Researcher: The target is exo-alpha-sialidase from Actinomycetota.

Target sequence: MTRAFVGCDLGTVEIDLDDEEVVAVVDEPLERSPPPTVDLPLVVAADAHGSTVVAVVDRRPPLVVSHDGGATWREAGAGLPRGVDVAISPDHPDLVLFATEERLHLSRDGGRFWHALAVELPGIAAVSFVA

Starting binder: MSEEERQRIENARKVLRLYERIVSAIKSGKRSERRLESLIEAGFAIMDKFDPELAEEYRKEVEELRQ

In silico complex, binder last:
């Protein structure tokens, strides 16, 4: 069962990604690992797993992906709004969660296709696959 | 206690924690009215899934608090 954790104005929201439903909200702040260094302009947030790096950039399309450790990049998330954070599942690296201020978008194929989760959350600031 | 009763108690606790979070946000005064209304709406949408009857009672309490 894959869980995601969202830091927002309500606290930390735990979501079951198989059902895409909220299962808990707690007051504890969401802990985040330091992001990888990304040598690109306008980077808002990033995550990495192996040689894959996904970065949120302050423009549209809002995402860029590298599969060679940040040496080359391609655009991703065409049609998505500007974002605040991104996370890659450590257990399932094709699972990528992208957050805007009020919406979550999930990819199950490494950032090629995305769908929005039904839940809307106020003031999203962080996402993680790790509590 | 039955499994159904345990689940009801757990869900009511989740609703109460969210209600307390909403009340705290209202009392803090830190947010714009638009941000506060968004927080209240999202919080009650979640509470409605856990315990809709209790959520409705707390919705009335929040309305009174904000008068």
């Amino acid at each position: 069962m894959t869980r995601a954790f969202v830091g927002c104005d309500l606290g930390t929201v735990e979501i079951d990604l198989d059902d895409e439903e909220v299962v808990a909200v707690v007051d504890e702040p969401l802990e985040r690992s330091p992001p990888p260094t990304v040598d690109l302009p306008l980077v808002v947030a990033a995550d990495a797993h192996g040689s894959t790096v996904v970065a949120v950039v302050d423009r549209r399309p809002p995402l860029v992906v590298s599969h060679d450790g940040g040496a080359t990049w391609r655009e991703a998330g065409a049609g998505l709004p500007r974002g605040v954070d991104v996370a890659i599942s450590p257990d399932h690296p094709d699972l990528v969660l992208f957050a805007t201020e009020e919406r979550l978008h999930l990819s199950r194929d490494g950032g090629r296709f995305w769908h929005a989760l039904a839940v809307e959350l106020p003031g999203i600031a962080a996402v993680s696959f790790v509590a | 206690m039955s499994e159904e009763e345990r689940q009801r108690i757990e869900n009511a606790r989740k609703v109460l924690r969210l209600y307390e979070r909403i009340v705290s946000a209202i009392k803090s005064g830190k947010r714009s009215e638009r941000r506060l209304e968004s927080l209240i709406e999202a919080g009650f949408a979640i509470m409605d899934k856990f315990d809709p009857e209790l959520a409705e009672e707390y919705r009335k309490e929040v309305e009174e608090l904000r008068q």

Modeller: Every structure here, and every gain, loss or lack of effect, is computed rather than measured.

Researcher: The first step is S38I+L39A in the binder. What happens?

Modeller: The pair is predicted to improve binding and is carried forward. On the binder's second helix, S38 only grazes target E102 and P122, whereas I38 rests against both, plus E120 and L121. Shrinking L39 gives up target D9 and L10 but keeps P122. Binder R17 and R21 gain salt bridges to target D27, while binder K14 and A42 lose contacts. Neither mutation can be credited alone.

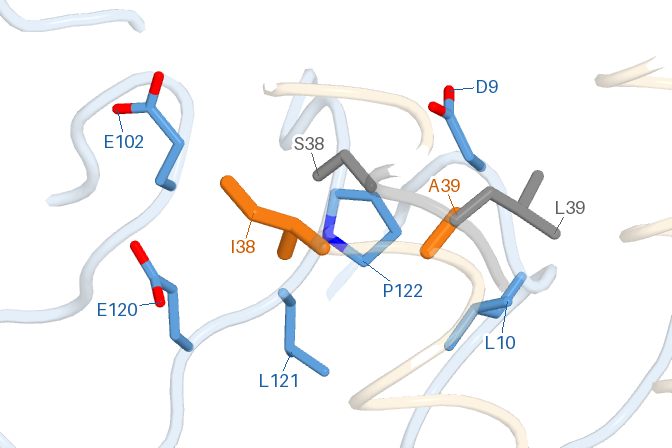
S38I+L39A near target D9, L10, E102 and E120 to P122, with old side chains gray, new ones orange and target residues blue. Each close-up shows one of several predicted models, with close polar atoms joined by dashes; the text counts only contacts that most of the models share.

Researcher: What about R17E+I46A on top of that?

Modeller: It is predicted to bind far more weakly, so it is dropped. R17's salt bridge to target D27 gives way to neighboring negative charges, and binder R21 loses its hydrogen bond to that residue's backbone. Repulsion is a likely cause, though the smaller A46, still touching target V22, may contribute.

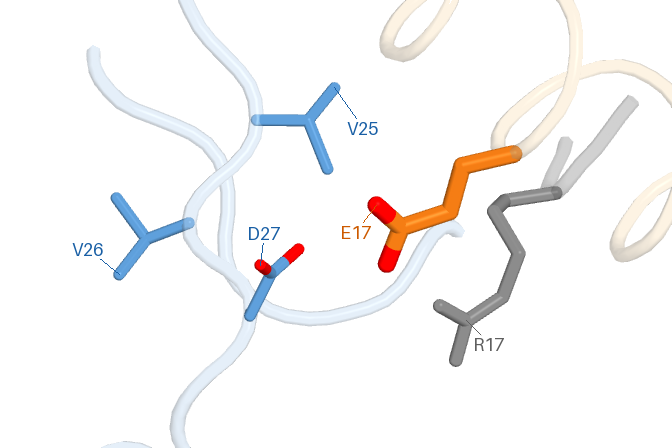
R17E beside target V25, V26 and D27.

Researcher: And R35K+G43F?

Modeller: This greatly underperforms in silico, and the binder cannot be placed reliably. R35 had paired with target D9 and touched G123, while G43 skimmed target L10. Lysine may not reproduce arginine's contacts, or phenylalanine may not fit.

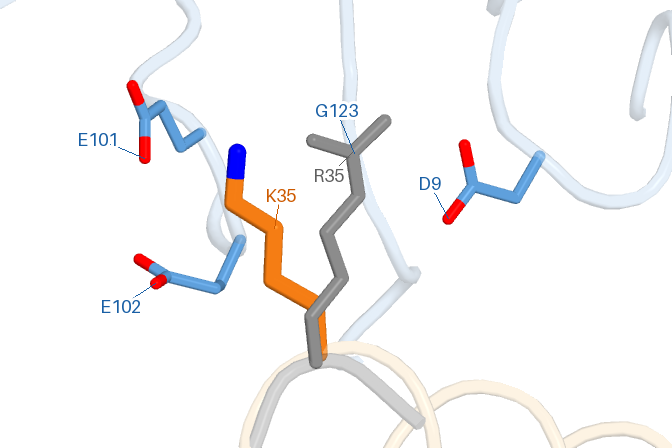
R35K, laid onto the earlier design's pose, near target D9, E102 and G123.

Researcher: How does A39V fare?

Modeller: It is expected to hurt badly. Valine keeps target P122 and adds D9, but salt bridges from binder R21 to target D27 and binder R34 to target E120 disappear. The branched side chain may nudge the binder out of position.

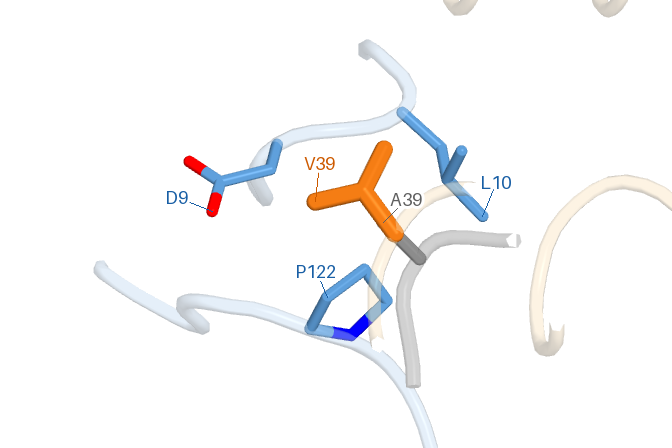
A39V with target D9, L10 and P122.

Researcher: What does I38V do?

Modeller: It is predicted to impair binding, so I38 stays. Valine retains target E120, L121 and P122 but no longer reaches E102, suggesting that isoleucine's extra carbon fills useful space.

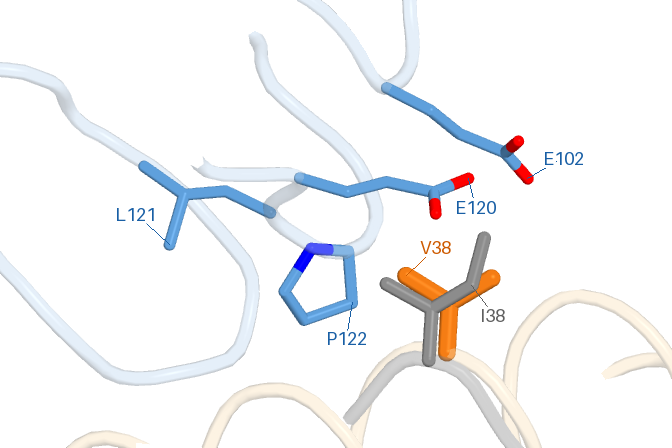
I38V against target E102, E120, L121 and P122.

Researcher: Next is R17K+F50W.

Modeller: That is computed to be unfavorable. F50 only brushes the target, whereas W50 lies against target V22 to A24 and hydrogen-bonds to V22's backbone. However, K17 loses target D27, binder R21 loses its backbone hydrogen bonds, and binder R34 parts from target E120. Those losses may outweigh the gains.

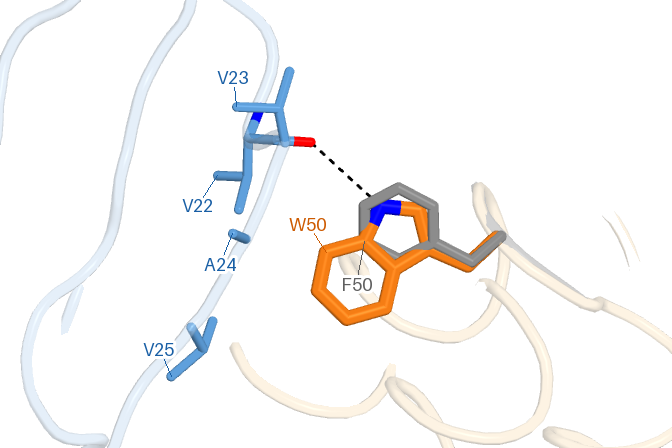
F50W near target V22 to V25, with the old binder laid onto the new pose.

Researcher: And K49L?

Modeller: It is predicted to bind more tightly and becomes the best design so far. K49's salt bridge with target E21 is traded for leucine's contact with target V22. Covering a nonpolar strand residue may be worth more than a charge pair competing with water.

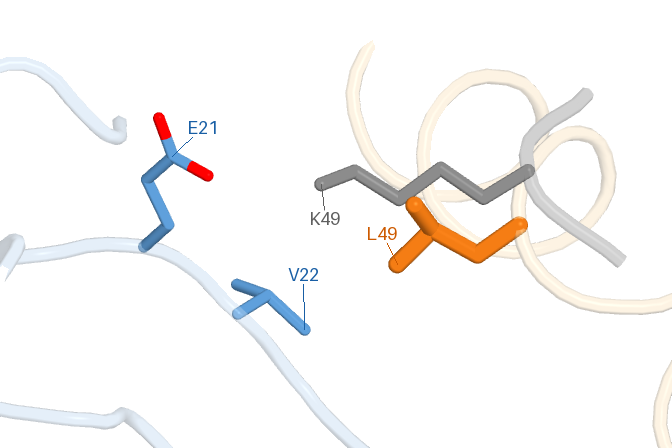
K49L beside target E21 and V22.

Researcher: What comes of R31Y+A39L?

Modeller: The pair is computed to be highly unfavorable and is discarded. In the binder's loop, R31 pairs with target D9, which tyrosine hardly reaches. L39 adds target L10, but binder R21 loses its hydrogen bond to target D27's backbone. Lost charge and added bulk could both matter.

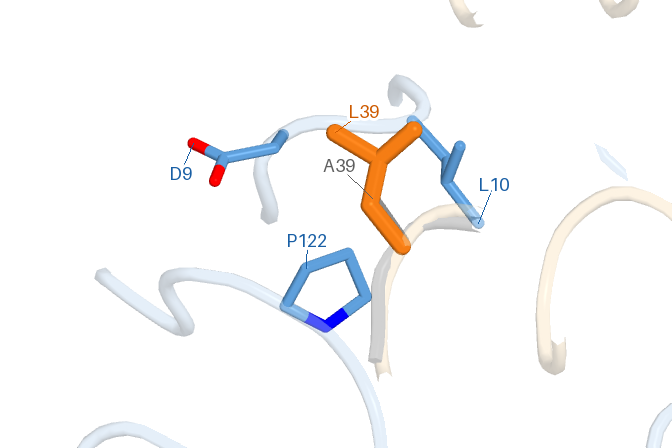
A39L with target D9, L10 and P122.

Researcher: How about A39I?

Modeller: It is predicted to bind much more weakly, with no dependable bound arrangement. Alanine sits against target P122, and, as with valine, the likely problem is too little room.

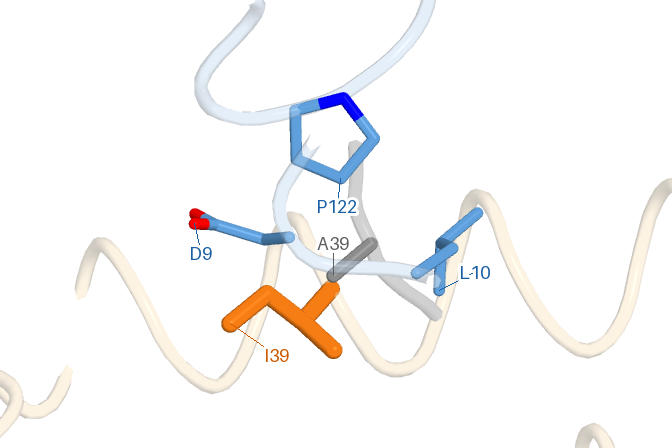
A39I near target D9, L10 and P122.

Researcher: What happens with L18Q?

Modeller: It is expected to hurt severely, leaving the binder's position uncertain. L18, on the first helix, contacts target L10 and V25. A polar amide probably suits that hydrophobic patch poorly.

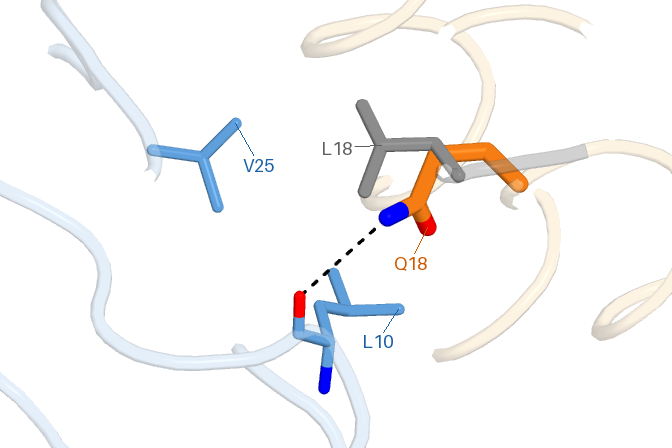
L18Q beside target L10 and V25.

Researcher: And R34N+A39L?

Modeller: That underperforms in silico by a wide margin. R34's salt bridges to target E102 and E120 vanish. L39 again reaches target L10, while binder R21 loses its hydrogen bond to target D9's backbone.

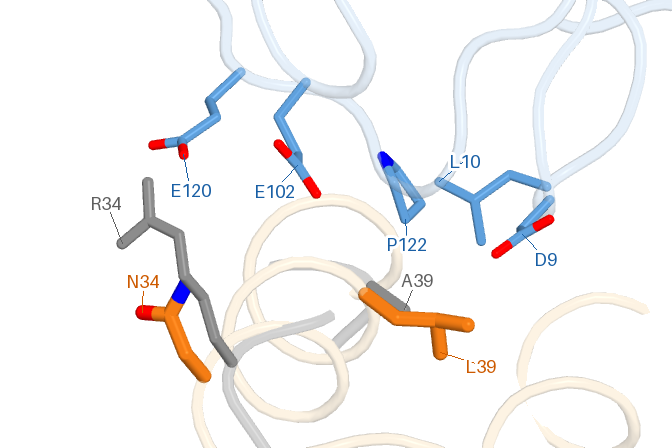
R34N+A39L with target D9, L10, E102, E120 and P122.

Researcher: What about R34N alone?

Modeller: It is predicted to impair binding, though less than the pair. Short, neutral asparagine keeps no lasting hold on the target glutamates. The comparison suggests that A39L adds a penalty of its own.

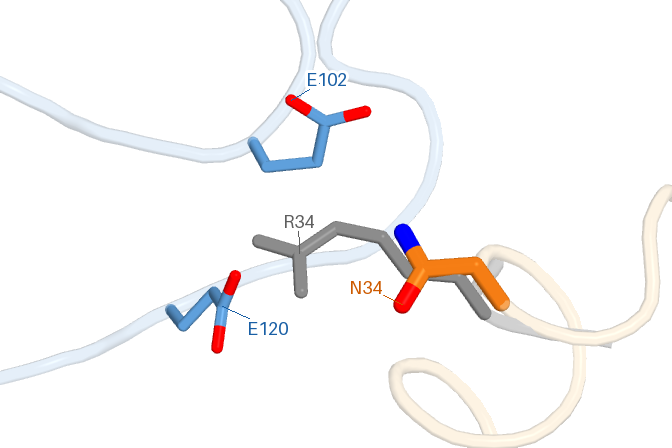
R34N near target E102 and E120.

Researcher: How does R21H do?

Modeller: It is computed to be strongly unfavorable, and no trustworthy complex emerges. R21 hydrogen-bonds to the backbones of target D9 and D27, leans on L10 and pairs with D27's charge. Histidine, shorter and mostly neutral, probably cannot span these partners.

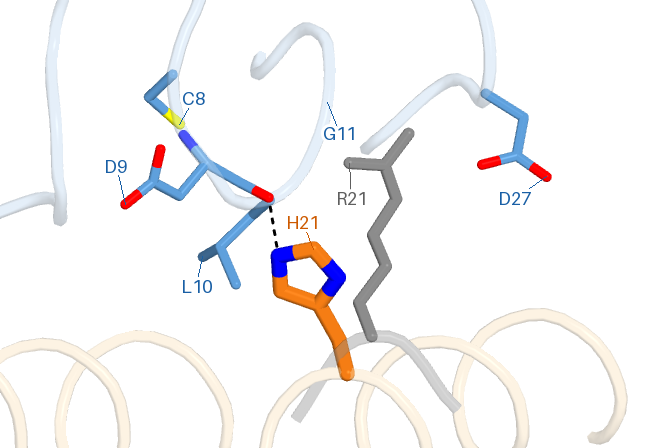
R21H among target C8 to G11 and D27.

Researcher: And R35M+F50V?

Modeller: The variant is predicted to bind far more weakly and has no clear placement. Methionine cannot replace R35's salt bridge to target D9, and valine may miss F50's contact with target A24. Their effects cannot be separated.

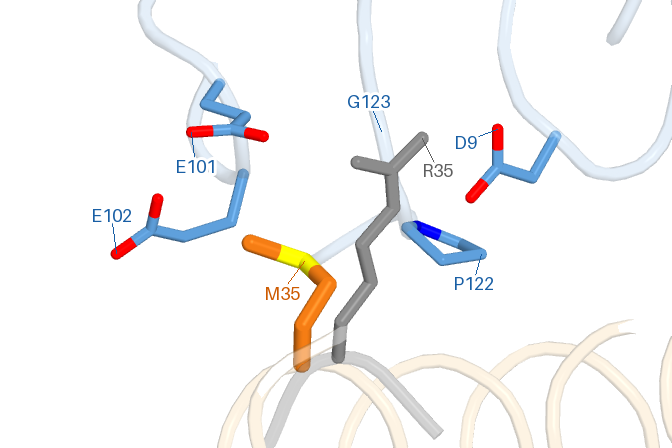
R35M near target D9, E102, P122 and G123.

Researcher: What does R31K+E41D give?

Modeller: It outperforms the best design so far in silico, so both mutations are kept. K31 preserves the salt bridge to target D9, and binder position 41 has no persistent target contact before or after. The contacts do not explain this gain.

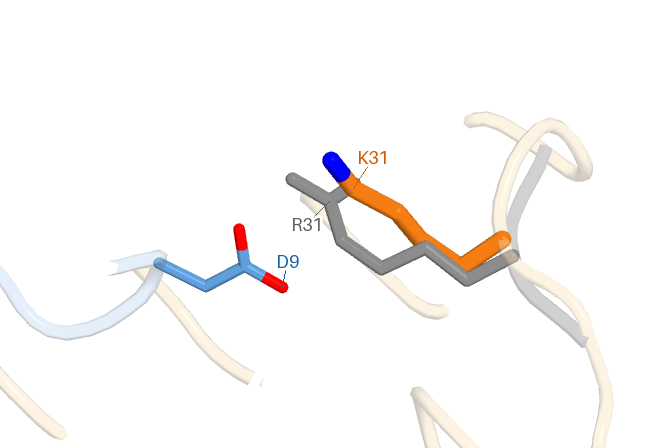
R31K beside target D9.

Researcher: And F50Y?

Modeller: It is expected to help and is retained. F50 touches target A24, whereas Y50 settles against target V25 and hydrogen-bonds to its backbone. Binder K14 also bonds to that backbone, and binder L49 adds target V23. The hydroxyl plausibly anchors the ring along the strand.

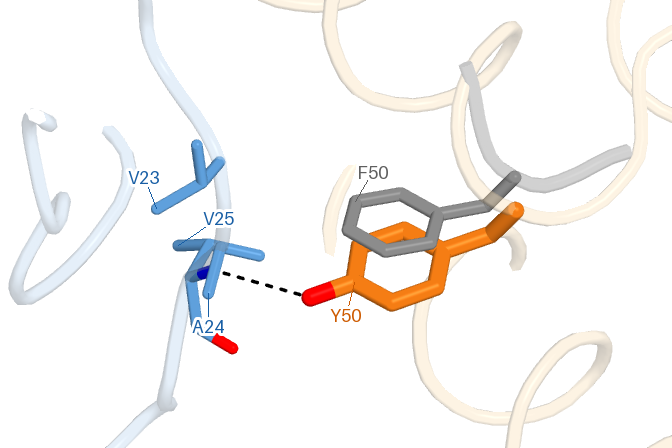
F50Y with target V23, A24 and V25.

Researcher: Which design is best overall?

Modeller: The one carrying R31K+S38I+L39A+E41D+K49L+F50Y. It is predicted to bind far more tightly than the start, with a confidently modelled interface.

Final binder: MSEEERQRIENARKVLRLYERIVSAIKSGKKSERRLEIAIDAGFAIMDLYDPELAEEYRKEVEELRQ

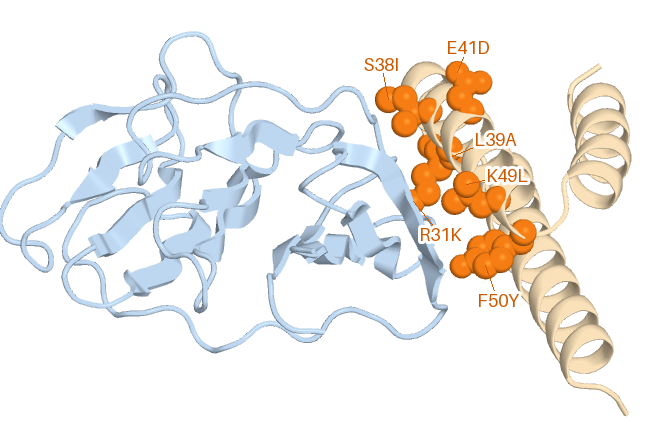
The final complex, with the target pale blue, the binder pale orange and side chains that differ from the start as orange spheres.

Researcher: What does this target want from a binder?

Modeller: The predictions favor positive side chains facing its acidic residues: binder R17 and R21 at target D27, binder K31 and R35 at target D9, and binder R34 at target E102 and E120. They also favor hydrogen bonds to the target backbone from binder R21 and Y50, with K14 alongside.

Nonpolar contacts complete the interface. Binder L18 covers target L10 and V25, binder I38 fits the target loop around P122, and binder I46, L49 and Y50 line the target strand from V22 to V25.

Binder position 39 is best kept small, since larger residues are predicted to hurt even when they add contacts. The predictions also argue against a polar residue at binder position 18, shortening I38 or replacing R21 or R34. Less certainly, because the evidence comes from paired mutations, they disfavor removing positive charge near target D9 or placing negative charge beside target D27.